Student: The target is ribosome-binding factor A from the Patescibacteria group, possibly just one domain: MPRKIEQLNDQLREELANLIVKEINLENGLITVSYVDCSPDLKYAKIAVSVLPEKYAGTALKNLRRHASLFSNILRSRLKIRQIPKFNWTLDTTESKAAEIEEMIKQIKEEEGEGL

The starting design is a 74-residue minibinder: DIEELVKEARELLKELAAISPKLRKFAKNMDFMVDQVAKAVKYYPDDPEIYKAAKEFLEEMRKELKKLLRKVEQ

This is the structural model for those sequences.
């Protein structure tokens, strides 16, 4: 079961990244997809994006939200699945990435302490 | 140049992936972002703002990956 959700997360990430590059012209910047996290019931998907440079994040999120229906329609046809989760677009900032990295380092060192 | 930065990032990601399973998953996510950035430059080859954004992203990623390697290995 977890592998099916993880597979869907990876599939959505790849397809959304391709659609964003083709469909959204952010004249002065770049949008990347950091990760996708579908809910267990597949009703919602958190789509974390990074905007480069970050000062264009507001415009980028607005464009992503405006394209959500288009992306859902394309993906339903392309992936041949009955239910595409609702996209919850969130910003993955440099600060939030740093916090995630520090938490990961803490967990790795706790595990190494137990194995040492 | 972008190709060199991509190569350097992938080498650092390989080093991280060898250390632990948690870093392997992180490295896969970062490698996907590197691919997205490389693809954007390829898709918009004549756009200097995309090239600049891609270069800055890859340079910052190199710095952060080197820092992460040092913290994990200390």
């Amino acid at each position: 079961m977890p592998r099916k959700i993880e597979q869907l997360n990876d599939q959505l990430r790849e397809e959304l990244a391709n659609l964003i590059v083709k469909e959204i012209n952010l004249e002065n910047g770049l949008i990347t997809v950091s990760y996708v996290d579908c809910s267990p019931d597949l009703k919602y998907a958190k789509i974390a994006v990074s905007v480069l440079p970050e000062k264009y994040a507001g415009t980028a999120l607005k464009n992503l939200r405006r394209h959500a229906s288009l992306f859902s329609n394309i993906l339903r046809s392309r992936l041949k699945i009955r239910q595409i989760p609702k996209f919850n677009w969130t910003l993955d900032t440099t600060e939030s990435k740093a916090a995630e990295i520090e938490e990961m380092i803490k967990q790795i060192k706790e595990e190494e302490g137990e194995g040492l | 140049d972008i190709e060199e930065l991509v190569k350097e990032a992938r080498e650092l990601l390989k080093e991280l992936a060898a250390i632990s399973p948690k870093l392997r998953k992180f490295a896969k996510n970062m490698d996907f972002m590197v691919d997205q950035v490389a693809k954007a430059v390829k898709y918009y080859p004549d756009d200097p703002e995309i090239y600049k954004a891609a270069k800055e992203f890859l340079e910052e990623m190199r710095k952060e990956l080197k820092k992460l390697l040092r913290k994990v290995e200390q």

Where do they meet?

Tutor: The binder's second and third helices cover target helices around R13 to K22 and I101 to E112, plus strands carrying L30 to V33 and L52. All structures and outcomes here are computed, with no lab measurement behind them. Each mutant is compared with the parent sequence, the best binder so far.

Student: Could I19A/A54L/V72P cost the binder some of its grip?

Tutor: No, the predicted grip stays about the same. In the parent sequence, I19 has no steady partner, while A54 and V72, on helix 3, only graze the target. The mutant cannot be placed reliably, so its contacts offer no explanation.

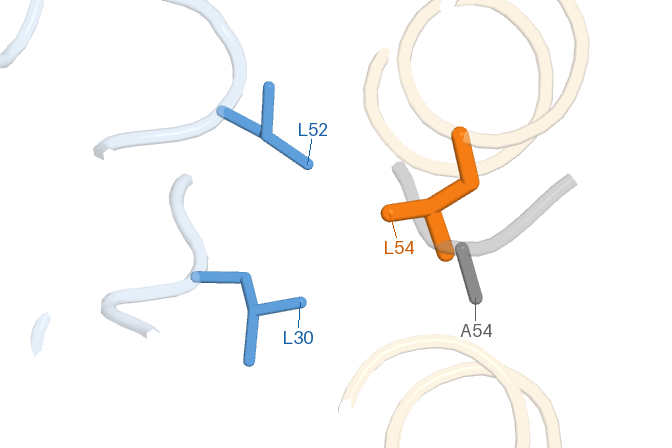
A54L near target L30 and L52, with the old side chain gray, the new one orange and target residues blue. Only one of the repeated predictions is pictured each time, with dashes for its possible hydrogen bonds; the text goes by what most predictions agree on, which may be fewer bonds.

Student: Would A40L/Y43Q/E49K strengthen the grip?

Tutor: No, predicted binding stays roughly where it was. On helix 2, L40 reaches target V21, but Q43 gives up most of the tyrosine's packing against target V21 and K22, so gain and loss may cancel. K49 merely brushes target E27.

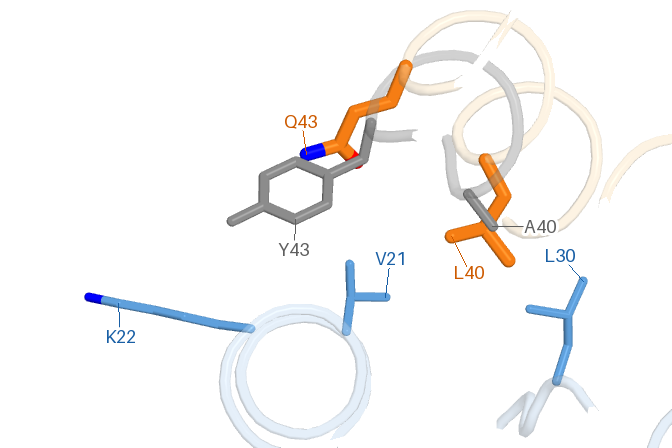
A40L/Y43Q with target V21, K22 and L30.

Student: True or false: N29Y/A40P/A54V would cost some binding.

Tutor: True, predicted binding drops, and the mutant's placement is uncertain. The edits remove N29, which hydrogen-bonds to target R13, and put a proline inside helix 2, where it could disrupt the backbone. Either might be responsible.

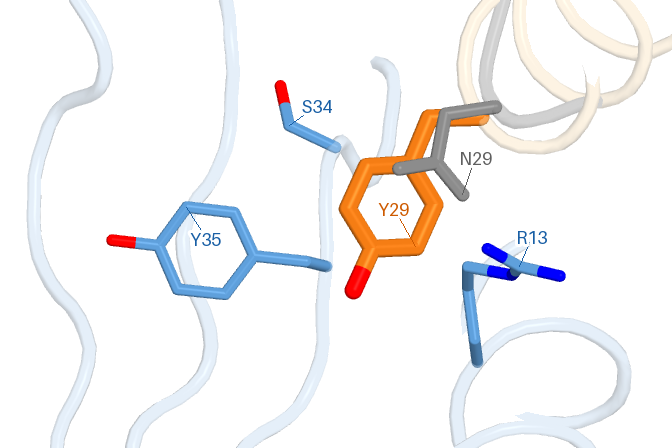
N29Y with target R13, S34 and Y35.

Student: With M33Q/A38M/Y43K, is the binder stronger or weaker?

Tutor: Neither; it is predicted to be comparable. Q33 keeps methionine's packing on target S34 and adds hydrogen bonds to S34 and K97. K43 trades ring packing for a hydrogen bond to target V21's backbone, and M38 finds no lasting partner.

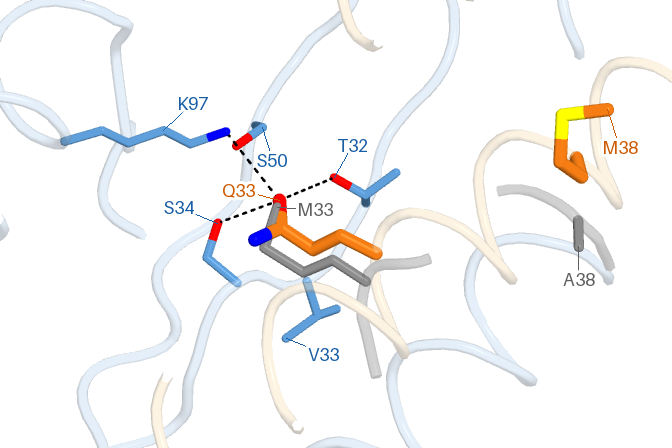
M33Q/A38M with target T32, S34 and K97.

Student: Can K22N/K39Y/Y43E be regarded as beneficial?

Tutor: No, it looks inconsequential in the predictions. Binder position 22 exchanges its packing and its salt bridge to target E111 for a hydrogen bond to Q107. Y39 lies against target V21 instead of bonding to N18, perhaps compensating as position 43 lets go.

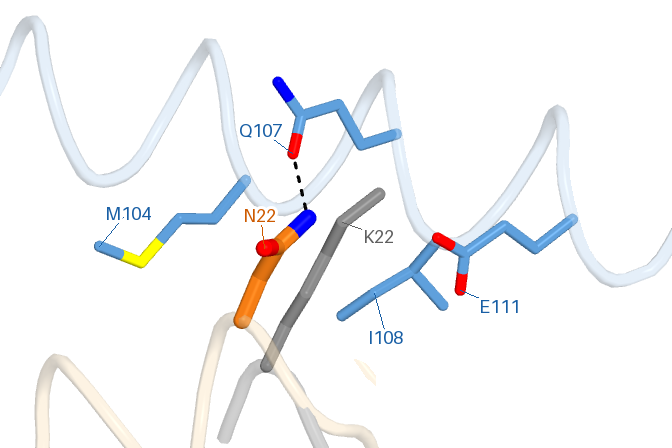
K22N with target Q107, I108 and E111.

Student: Verdict on K39Q/Y44L/E49S?

Tutor: Neutral, as predicted binding goes. The hydrogen bonds from K39 to target N18 and from loop residue Y44 to target V21's backbone disappear, while S49 settles against target N28. Neither bond seems essential.

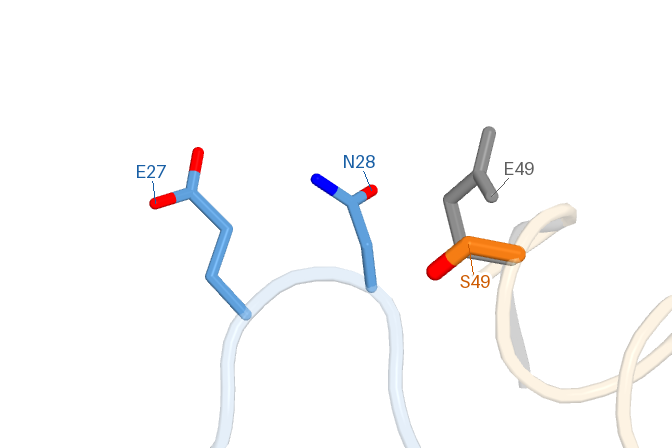
E49S with target E27 and N28.

Student: Could K22E/Q36L/K39R loosen the grip?

Tutor: Yes, the predicted grip loosens, with no reliable structure to inspect. Binder E22 might repel target E111, lysine's former partner. Q36, which lay against target A17 and T32, also loses its polar tip. The blame cannot be divided.

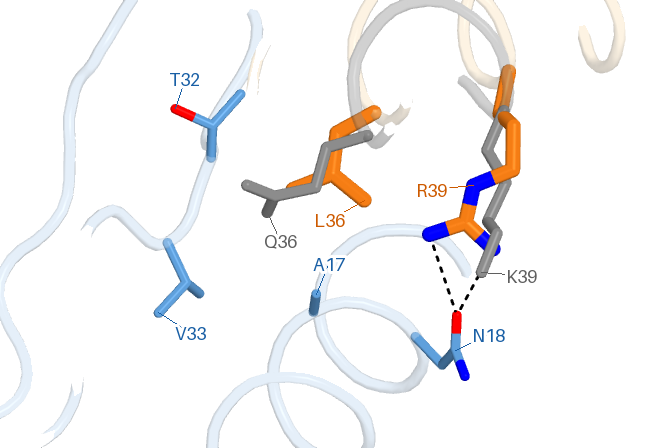
Q36L/K39R with target A17, N18 and T32.

Student: Would K22L/Y43F/Y44D strengthen binding?

Tutor: No, computed binding holds about level. L22 forfeits the salt bridge but rests on target M104 and Q107, while F43 and D44 lose steady contact. Both tyrosines appear dispensable here.

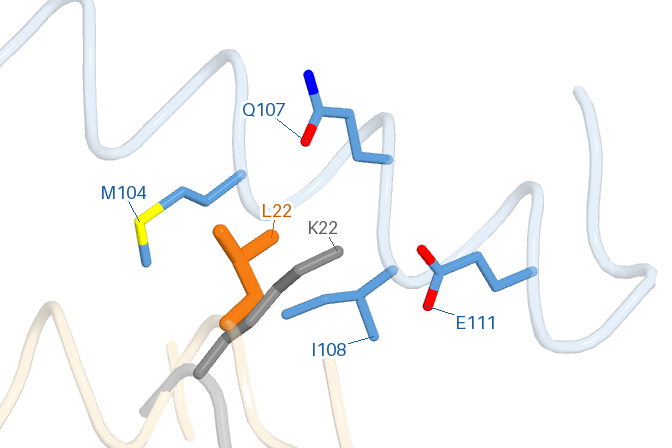
K22L with target M104, Q107 and E111.

Student: True or false: F26L/Q36L/I50V would cost some binding.

Tutor: True, binding is predicted to fall, and the new contacts are uncertain. F26's ring covered target I101 and M104, which leucine may do less well; I50 had no steady partner. Q36L has now appeared in two weaker mutants, making it a suspect, though never tested alone.

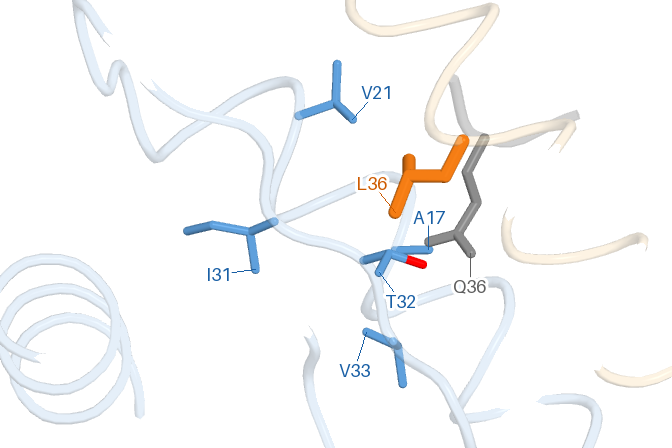
Q36L with target A17, I31 and T32.

Student: Does K22Y/K39S/K71L make a stronger or weaker binder?

Tutor: Neither, according to the predictions. Y22 hydrogen-bonds to target E111 in place of the salt bridge, and S39 lets go of target N18. On helix 3, L71 loses the salt bridge to target E102 but keeps the I105 packing and backbone bond to K109, which may suffice.

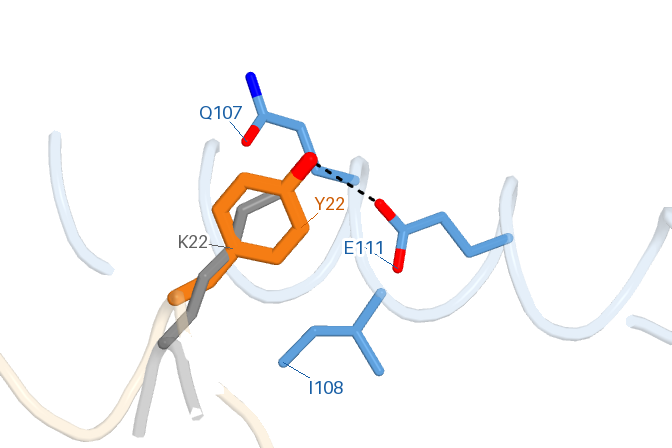
K22Y with target Q107, I108 and E111.

Student: Is F32Y/V37A/L68A beneficial for engaging the target?

Tutor: No, it has little predicted consequence. Y32 keeps only R13 among phenylalanine's target partners, A37 withdraws from target L30, and A68 loses target I105. N29's hydrogen bond goes too. New packing elsewhere, including binder S20 on target I108, may offset this.

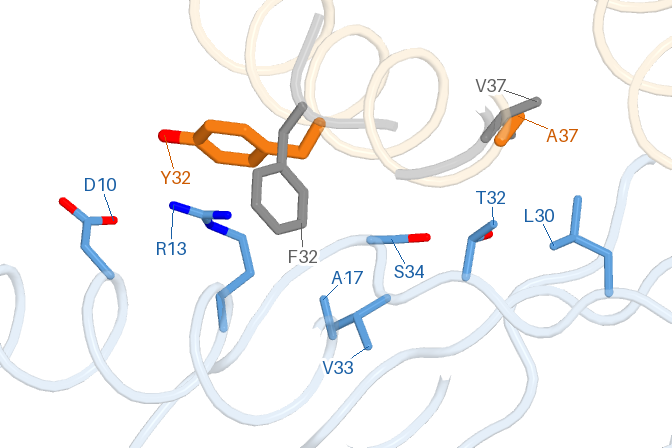
F32Y/V37A with target R13, A17 and L30.

Student: Verdict on A53L?

Tutor: Beneficial in the predictions, and it becomes the parent sequence. This helix 3 alanine scarcely reached target L30 and L52; leucine nestles against G29, L52 and P53. The lone edit earns the credit, probably by filling a nonpolar gap. Binder Q74 also gains a backbone bond to target K109.

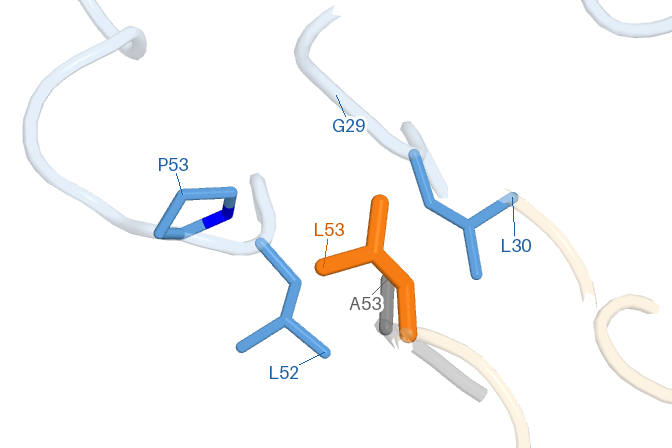
A53L with target G29, L30, L52 and P53.

Student: Could M33Q cost this parent sequence some grip?

Tutor: No, the modelled grip stays as before. Packing on target S34 gives way to a hydrogen bond with T32, apparently an even exchange.

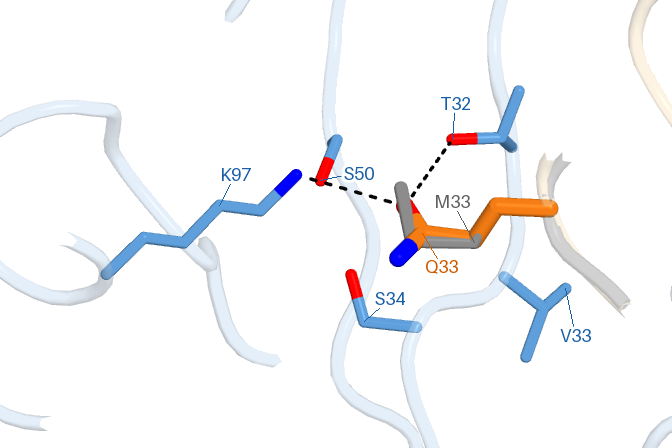
M33Q with target T32, V33 and S34.

Student: Would E64M strengthen the grip?

Tutor: No, predicted binding barely moves. The helix 3 glutamate had no steady partner, and methionine reaches target I101. Added nonpolar contact does not always pay.

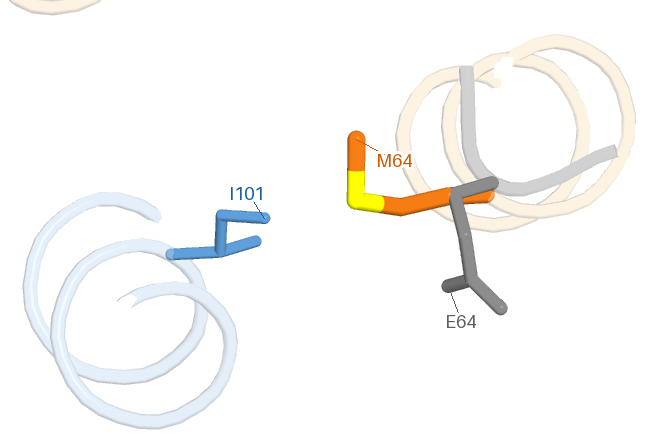
E64M with target I101.

Student: True or false: L23E/L53A/Q74W would cost some binding.

Tutor: True, the predicted loss is large, and no dependable arrangement emerges. L53A undoes the earlier gain. L23E puts a charge where leucine met target M104 and I108, plausibly a costly burial. Replacing the terminal Q74 may contribute too.

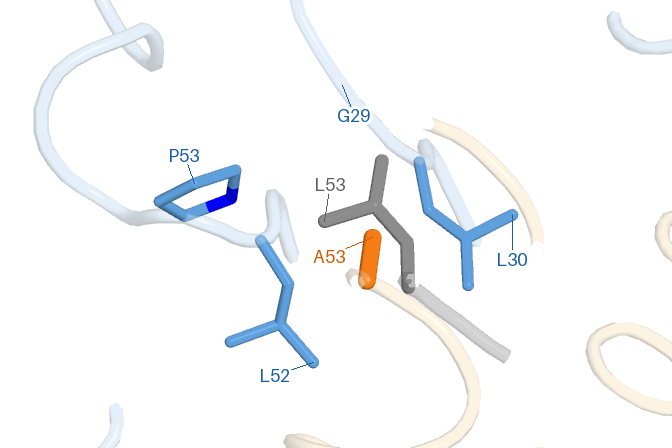
L53A with target G29, L52 and P53.

Student: Stronger or weaker with S20K/Y44R/V72I?

Tutor: Neither; computed binding is comparable. K20 touches target I108 as serine did. R44 loses the bond to target V21, and I72 swaps a backbone bond to target K109 for packing on I108. These edges seem tolerant.

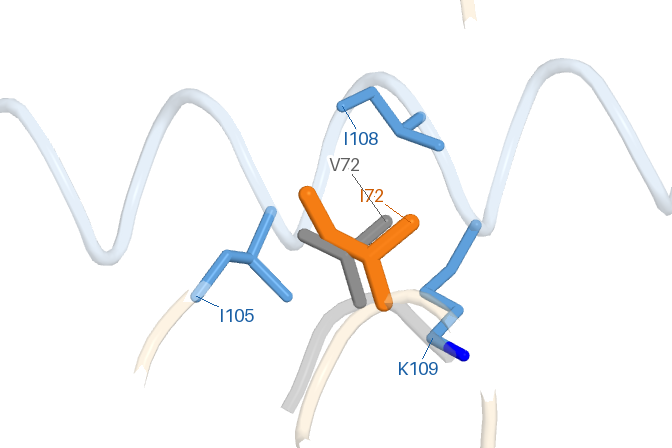
V72I with target I105, I108 and K109.

Student: Can M33Q/A40Y/L68I be regarded as beneficial?

Tutor: Yes, the predicted gain is large, and this becomes the parent sequence. Where alanine only grazed target L30, Y40 packs against V21, L30 and I31 and hydrogen-bonds to I31's backbone. Tyrosine suits a nonpolar patch beside available backbone. Binder Q36 gains bonds to the backbone of target A17 and I31, and I68 adds target I101, though F57 leaves target L52. Q33 again bonds to target T32; since M33Q alone was neutral, the other edits probably matter more, but neither is isolated.

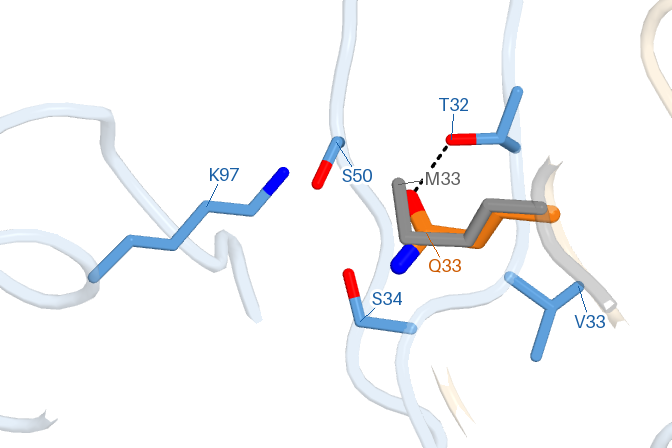
M33Q with target T32, V33 and S34.

Student: Verdict on K22R/Q33N/K71R?

Tutor: Beneficial, by a large predicted margin, so it is carried forward. Binder R22 keeps the salt bridge to target E111 and now packs against it too. The shorter N33 switches its hydrogen bond from target T32 to R13. R71 retains lysine's contacts with target E102, I105 and K109. Arginine's broad charged tip may suit these glutamates, but such modest contact changes do not fully explain the gain, and no single edit can claim it.

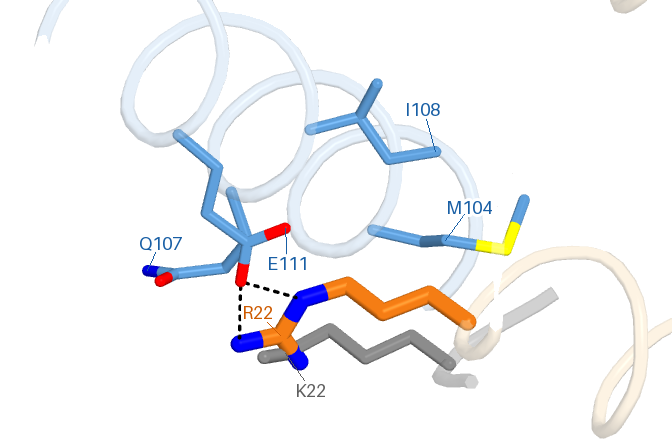
K22R with target Q107, I108 and E111.

Student: Which design is best overall?

Tutor: That last mutant, carrying K22R/M33N/A40Y/A53L/L68I/K71R relative to the start. It has a confidently modelled interface and far better predicted binding: DIEELVKEARELLKELAAISPRLRKFAKNMDFNVDQVAKYVKYYPDDPEIYKLAKEFLEEMRKELKKILRRVEQ

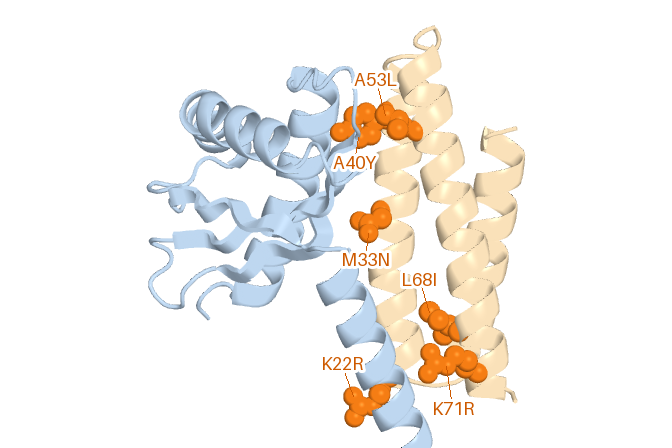
The final complex, with the target pale blue, the binder pale orange and side chains that differ from the start as orange spheres.

Student: So what does this target want from a binder?

Tutor: The predictions favor nonpolar bulk where the target leaves room, most clearly leucine at binder position 53 against target G29, L52 and P53. With the credit shared among edits, they also favor Y40 over target V21 and L30, beside a Q36 that hydrogen-bonds to target backbone.

Along the target's C-terminal helix, the best design sets hydrophobic L23, F26 and I68 against I108, M104 and I101, flanked by R22 and R71 pairing with target E111 and E102. Around target R13, it uses F32 for packing and small amides at 29 and 33 for hydrogen bonds. Binder positions 39, 43 and 44 appear forgiving.

The predictions argue against shrinking L53 and, less certainly because the edits came in groups, against acids at binder 22 or 23, leucine at 26 or 36, tyrosine at 29 and proline within helix 2.